Point mutations in a minibinder for a bacterial beta-hydroxyacyl-ACP dehydratase

The starting design is an 87-residue minibinder that meets its target, a bacterial beta-hydroxyacyl-ACP dehydratase, with two helices and the edge of a sheet.

Target sequence: MMGIRSTEEMNKAPLAVEALLPHRGRMKLVDEVIEVDEEKAVTCSKVNEQWPFFDGNSVSALVLIELVAQTAGICNCWNGIREQGDKFVKKGWLVGVKHSRFFVDAIPLGARIITAIENQFKVENFREIAGTATIDSKLVGEVTLQLIQADSEEHDGDR

Starting design: GRRSTVIVTVPLDEGEAPTVESDTDDADLIRFALNAVLLFRHNPSIFAFAPYTVDIEMNGRRVTIRLERDDDGDSVRVTFTFERLDD

Predicted starting complex, target first:
Amino acid sequence: MMGIRSTEEMNKAPLAVEALLPHRGRMKLVDEVIEVDEEKAVTCSKVNEQWPFFDGNSVSALVLIELVAQTAGICNCWNGIREQGDKFVKKGWLVGVKHSRFFVDAIPLGARIITAIENQFKVENFREIAGTATIDSKLVGEVTLQLIQADSEEHDGDR
Amino acid sequence: GRRSTVIVTVPLDEGEAPTVESDTDDADLIRFALNAVLLFRHNPSIFAFAPYTVDIEMNGRRVTIRLERDDDGDSVRVTFTFERLDD
């Protein structure tokens, strides 16, 4: 897969996934950011033995919810940094998983998952995000998330 | 369709183990519930914004997951309802 695409840093060290996600170790499930813009993100992930829910052969399809959430977080973080710079708070909350459909129960070791998300609604700090996951161009899951993005100046804001 | 319920009580102190109650002894449903709780613990804000509902369809089942803080506020009750959609 192609590496990270960023309109601002094509000729410098590209933004690593770790710059766009707080997740580390076994809980960092995104290996590459393939595309990201104001409304969309596409990522690539390869199932390995360190993933949560790995049972010796495969991982539960429940992991697709987390993949969609991490991919949405990448999109929101990338946009937040571009719009607010250092004031952007890399913090958001998952407040809903509306309809999710899984066309598989489990995803095998070594599978390469392409996760794509698109923002559906943005109202103030609320986001509704539609996500899909594919393996070998076949749809394996659909997830719709609802998120709240933290305010940019959280220590001045009221909760 | 038949309906099964699994309830996982998740302490907010991550040093304490969750507890499970169910009206079923179906190991696959109980394992599904425990795996989902591990997913939600990765996203601890889900517990902070309780009550919270997750709806999942897979393999002819509707899975409804309700997260609620207990009365003392030191744990989250996670209720899984599994319903067969069609035979």

The binder's first helix runs across target Leu62, Glu66, Phe53 and Met27, and its short second helix lies against target Trp93, Leu94 and Val95. Its third strand pairs with a target strand through backbone hydrogen bonds to Val97, Ser100 and Phe102, and the following loop reaches target Asp105. All structures and effects described here are model predictions, and none has been checked by experiment. Each design carries one binder mutation and is compared with the working design, the best one up to that point.

With S45G, in the second helix, predicted affinity is much higher. Ser45 rests against target Trp93, whereas the glycine only grazes Leu94 and Val95. Binder Phe49 also leaves Trp93, but Ile46 gains a backbone hydrogen bond to target Leu94, Asn43 comes into contact with that same leucine, and Ile56 reaches target Ser100. Removing the side chain probably lets the two backbones settle closer together, so that the benefit comes through the neighboring residues. S45G is carried into the working design.

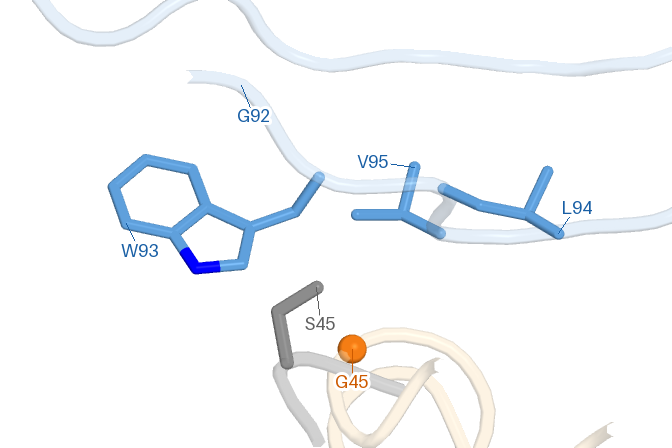
S45G beside target Gly92, Trp93, Leu94 and Val95, with the old side chain in gray, the new one in orange and target residues in blue. Throughout, dashed lines are the polar contacts of just the one model drawn; some don't hold up in repeat predictions, and the text doesn't count them.

L39A, in the first helix, is computed to be strongly unfavorable. Leu39 lies against Ile65 and Glu66 of the target helix, and with alanine in its place the binder can no longer be positioned reliably on the target. There are thus no trustworthy new contacts to compare, but a methyl group is presumably too small to replace the leucine as a hydrophobic anchor. Leu39 is retained.

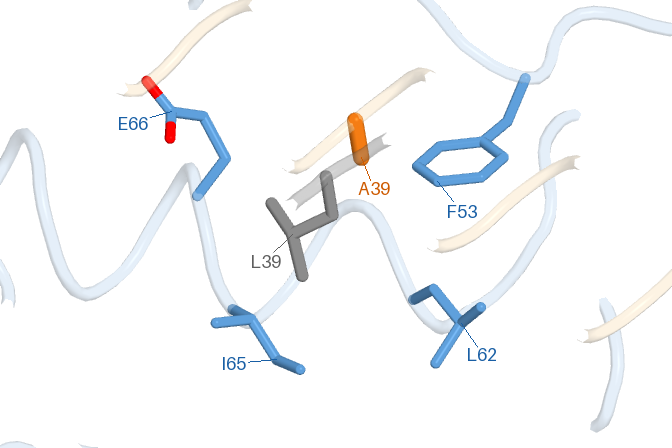
L39A with target Phe53, Leu62, Ile65 and Glu66.

L38E, one residue earlier in that helix, leaves predicted affinity essentially unchanged. Both leucine and glutamate contact target Phe53. The glutamate's methylene groups may supply enough nonpolar surface for the ring while its charge stays in solvent. With nothing gained, the working design keeps Leu38.

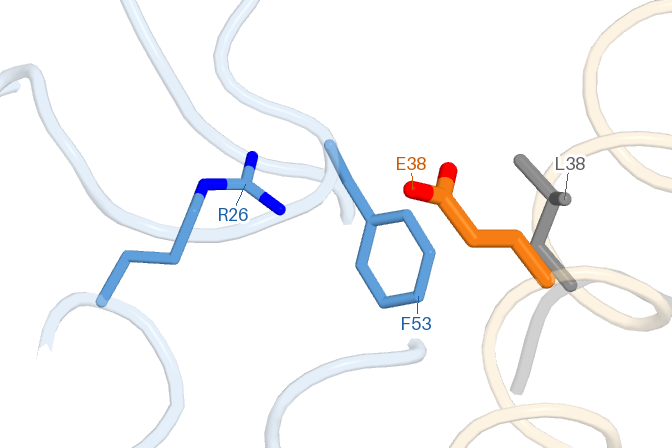
L38E near target Arg26 and Phe53.

With L39I, in the first helix, predicted affinity decreases. The isoleucine keeps the contact with target Ile65, gives up Glu66 and touches Phe53 and Leu62. Elsewhere, binder Asn35 reaches target Ser60, while Phe49 loses target Ile148 and Ile56 loses Ser100. Since the two side chains are isomers, shape is the likely cause: branching next to the backbone suits a helix less well and may seat it differently on the target. The mutation is not kept.

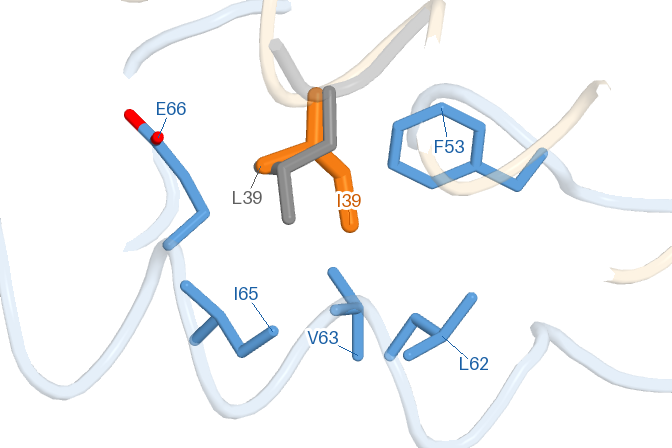
L39I among target Phe53, Leu62, Val63, Ile65 and Glu66.

For A36K, also in the first helix, predicted affinity is far lower. Ala36 sits against target Leu62. The lysine instead forms a salt bridge with target Asp105, and the binder adopts a different pose. A long, charged side chain probably cannot fit where the alanine meets this hydrophobic surface, and the new ion pair does not make up for the rearrangement. Ala36 stays.

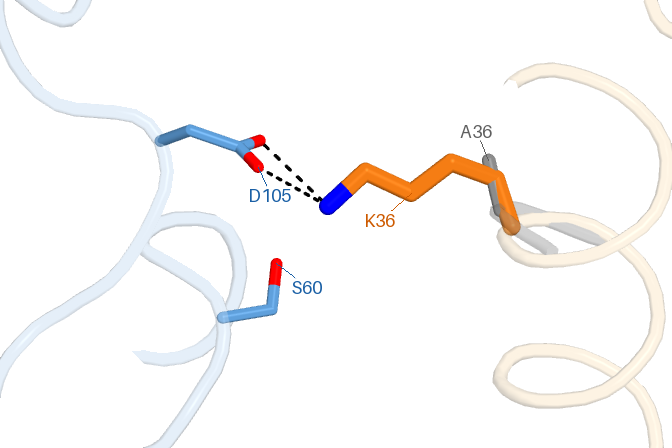
A36K with target Ser60 and Asp105, the old binder superposed on the new pose.

N43F, in the loop between the helices, is computed to be roughly neutral. Asn43 hydrogen-bonds to target Glu66 and touches Leu94, whereas the phenylalanine lies against target Met27, Leu29, Pro52 and Glu66. The pose shifts: binder Leu39 moves from target Ile65 and Glu66 to Leu62 and Val63, His42 reaches target Pro52, and Ile46 loses its backbone hydrogen bond to Leu94. The added hydrophobic contact appears to be offset by the lost hydrogen bonds, and the working design keeps Asn43.

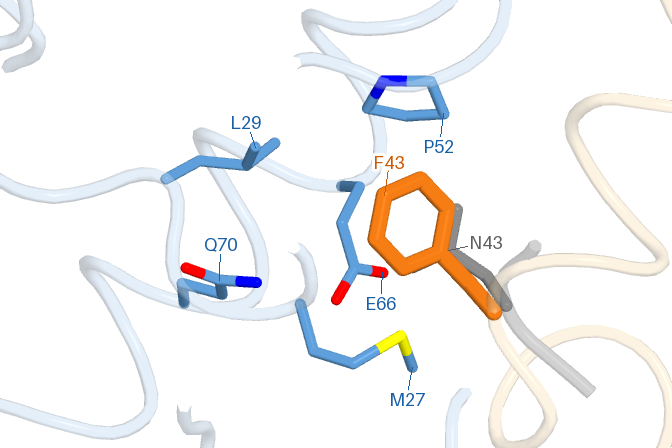
N43F with target Met27, Leu29, Pro52, Glu66 and Gln70, the old binder overlaid on the new pose.

V54L, in the third strand, lowers predicted affinity. Val54 contacts target Val97, and the leucine keeps that contact while extending to Gly96, so the contacts alone do not explain the loss. One possibility is that valine, being branched at its beta carbon, holds the strand in its pairing conformation better than leucine does. Val54 is retained.

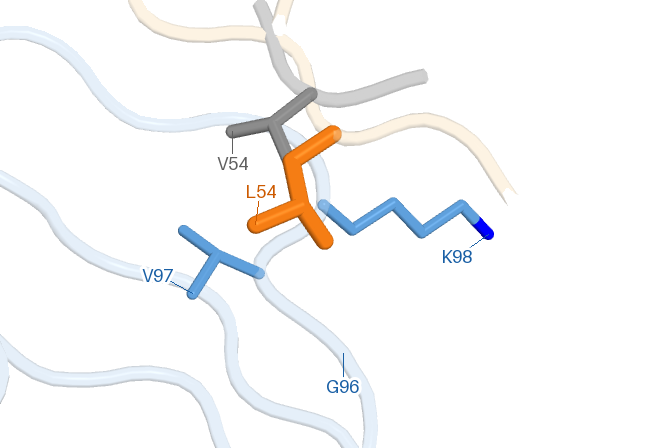
V54L opposite target Gly96, Val97 and Lys98.

With V54I, at the same strand position, predicted affinity is about the same. Isoleucine meets target Val97 just as valine does. It is also beta-branched, which supports the idea that this position depends on branching and can accept a little extra volume. The added carbon brings no clear benefit, and the valine stays.

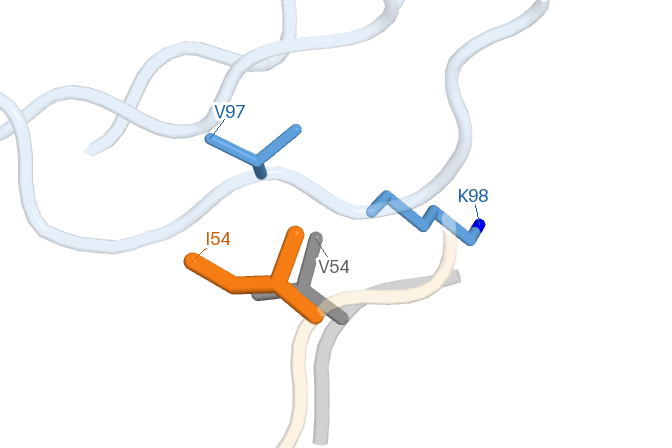
V54I opposite target Val97 and Lys98.

With V54E, again in the third strand, predicted affinity decreases sharply. The glutamate still touches target Val97 and adds a salt bridge to Lys98, and binder Asn59 gains a backbone hydrogen bond to target Phe102. However, binder Asp55 loses its backbone hydrogen bond to target Ser100, and Phe49 comes away from target Ile148. Glutamate is neither beta-branched nor hydrophobic, and it plausibly disturbs the strand pairing by more than the salt bridge can repay. It is not carried forward.

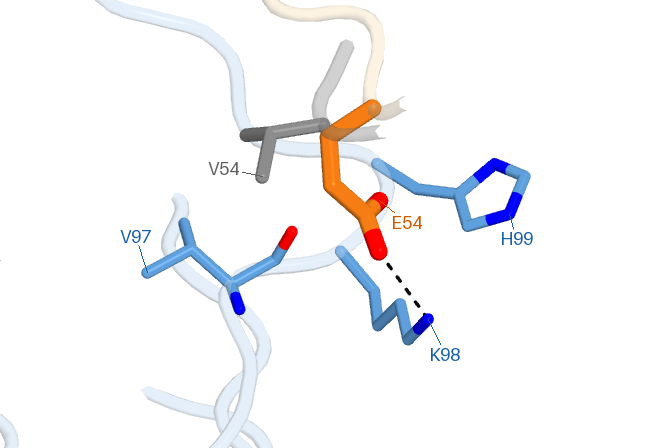
V54E opposite target Val97, Lys98 and His99.

F32P, early in the first helix, is computed to be highly unfavorable. The ring of Phe32 rests on target Leu62, which the proline scarcely reaches. Binder Met58 now touches Leu62, Leu39 exchanges target Ile65 for Val63, and Phe49 loses target Ile148. The loss of aromatic cover over Leu62 may be responsible, as may proline's effect on the helix backbone, and this design cannot separate the two. Phe32 remains in place.

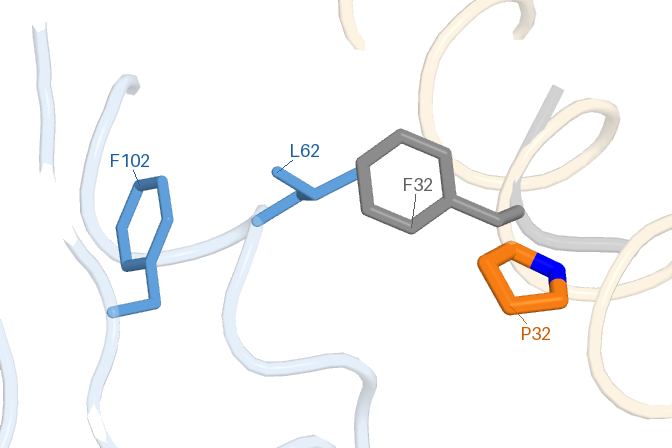
F32P with target Leu62 and Phe102.

With N59P, in the loop after the third strand, predicted affinity increases. Asn59 hydrogen-bonds to target Asp105, whereas the proline lies against Phe103 and Val104 in the same target loop. An exposed hydrogen bond competes with water and is often worth little, so nonpolar contact may be the better use of this position. Proline may also stiffen the binder's loop in a suitable shape. N59P joins S45G in the working design.

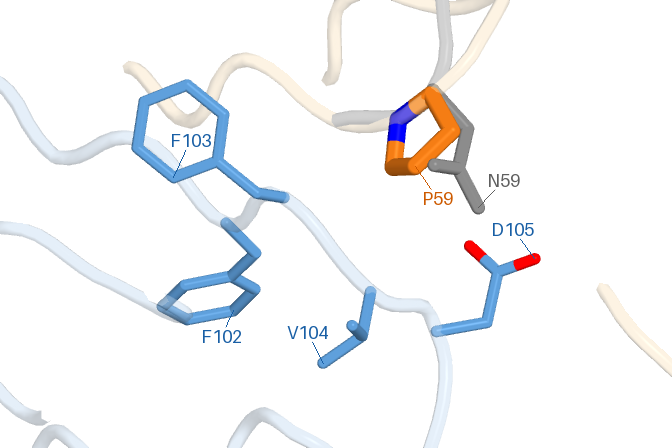
N59P beside target Phe102, Phe103, Val104 and Asp105.

For P59Q, at that loop position, predicted affinity is much lower. The glutamine gives up the proline's contacts with target Phe103 and Val104 and only brushes Phe102 and Asp105. It offers neither the ring's nonpolar fit nor the hydrogen bond that asparagine makes, which is consistent with a preference here for a compact, rigid residue. Pro59 is kept.

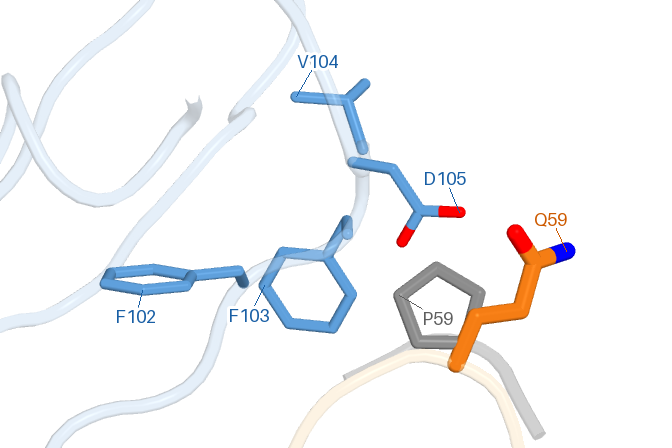
P59Q beside target Phe102, Phe103, Val104 and Asp105.

L39F, in the first helix, greatly decreases predicted affinity. In the current working design Leu39 touches target Phe53, Ile65 and Glu66. The phenylalanine retains all of these and adds Leu94, so the loss is not evident from the contacts, although the rigid ring may crowd the site. Taken with the alanine and isoleucine results, this suggests a space matched to leucine in both size and shape. Leu39 stays.

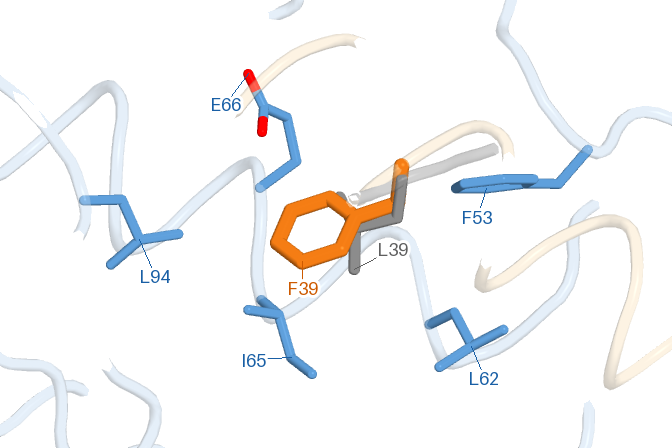
L39F among target Phe53, Leu62, Ile65, Glu66 and Leu94.

E57Q, in the third strand, has no appreciable effect on predicted affinity. Glu57 makes backbone hydrogen bonds to target Ser100 and Phe102, touches His99 and forms a salt bridge with Arg101. Glutamine keeps the backbone bonds and still lies along Arg101, but loses the salt bridge and the His99 contact. The main-chain pairing therefore seems to matter more than the charge. The working design keeps Glu57.

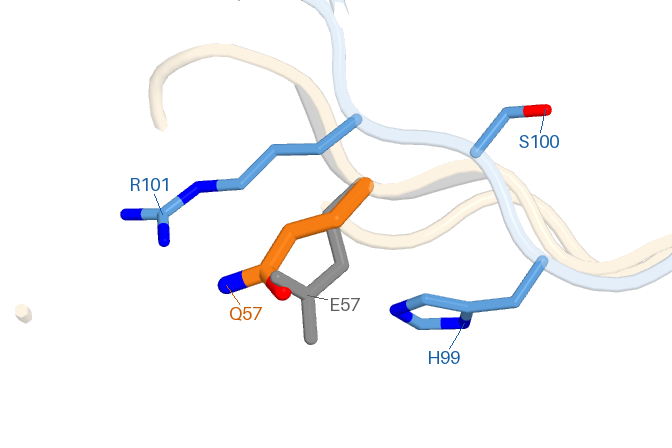
E57Q with target His99, Ser100 and Arg101.

With I56V, in the same strand, predicted affinity holds about level. Ile56 contacts target Phe102, and the valine touches both Phe102 and Ser100. Both residues are hydrophobic and beta-branched, and the shorter one apparently covers the ring well enough. Ile56 is left as it is.

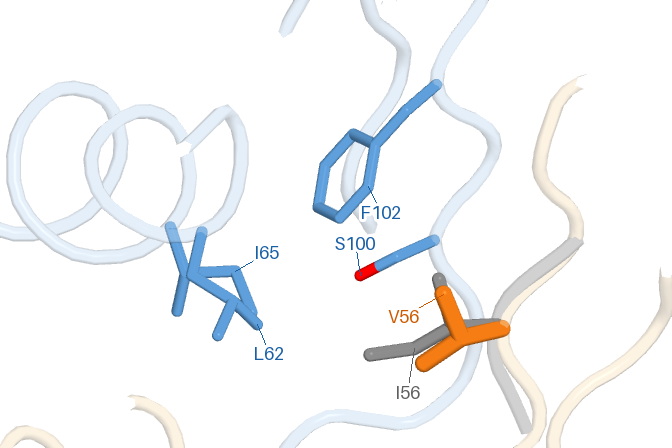
I56V near target Leu62, Ile65, Ser100 and Phe102.

Y52Q, at the start of the third strand, is computed to be favorable. In the working design Tyr52 lies against target Gly96. The glutamine instead hydrogen-bonds to the backbone of target Val95, and binder Ile46 gains contact with that valine. A slim, flexible amide probably suits this stretch of accessible target backbone better than a bulky ring, and it may leave room for the second helix to move closer. Y52Q is carried forward.

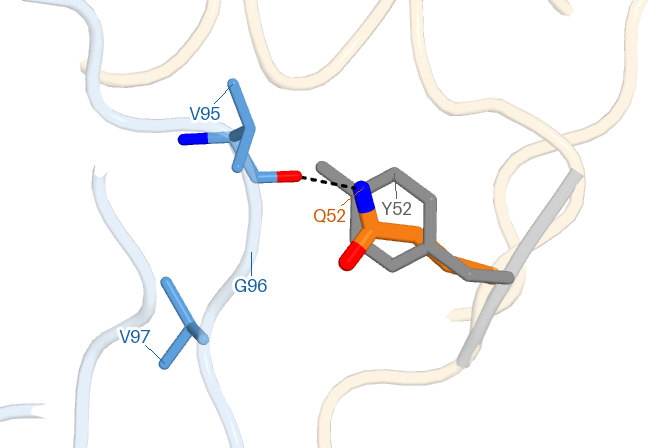
Y52Q with target Val95, Gly96 and Val97.

The best design overall combines S45G, N59P and Y52Q. Its predicted affinity is much higher than that of the starting design, and its interface is modelled with confidence.

Final design: GRRSTVIVTVPLDEGEAPTVESDTDDADLIRFALNAVLLFRHNPGIFAFAPQTVDIEMPGRRVTIRLERDDDGDSVRVTFTFERLDD

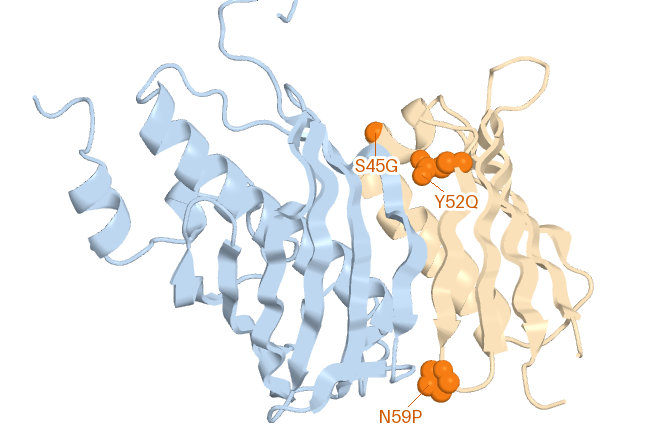
The final complex, with the target in pale blue, the binder in pale orange and the side chains that differ from the start as orange spheres.

On this target, the predictions favor a closely fitted hydrophobic helix alongside a well-paired strand. In the binder's first helix they favor leucine at position 39 against target Ile65 and Glu66, with phenylalanine at 32 and a small alanine at 36 over target Leu62. Along the strand, they favor a beta-branched hydrophobic residue at 54 facing target Val97, isoleucine or valine at 56 facing Phe102, and intact backbone bonds from positions 55 and 57 to target Ser100 and Phe102. The computed gains come from glycine at 45, which appears to let binder Ile46 bond to the backbone of target Leu94, from glutamine at 52, which bonds to the backbone of target Val95, and from proline at 59 against target Phe103 and Val104.

Positions 38, 43 and 57 tolerate the substitutions tried, although phenylalanine at 43 shifts the pose. The predictions argue against smaller, beta-branched or aromatic replacements at 39, proline at 32, leucine at 54 and glutamine at 59. They also disfavor charged residues at 36 and 54, where predicted affinity falls steeply even though a new salt bridge forms.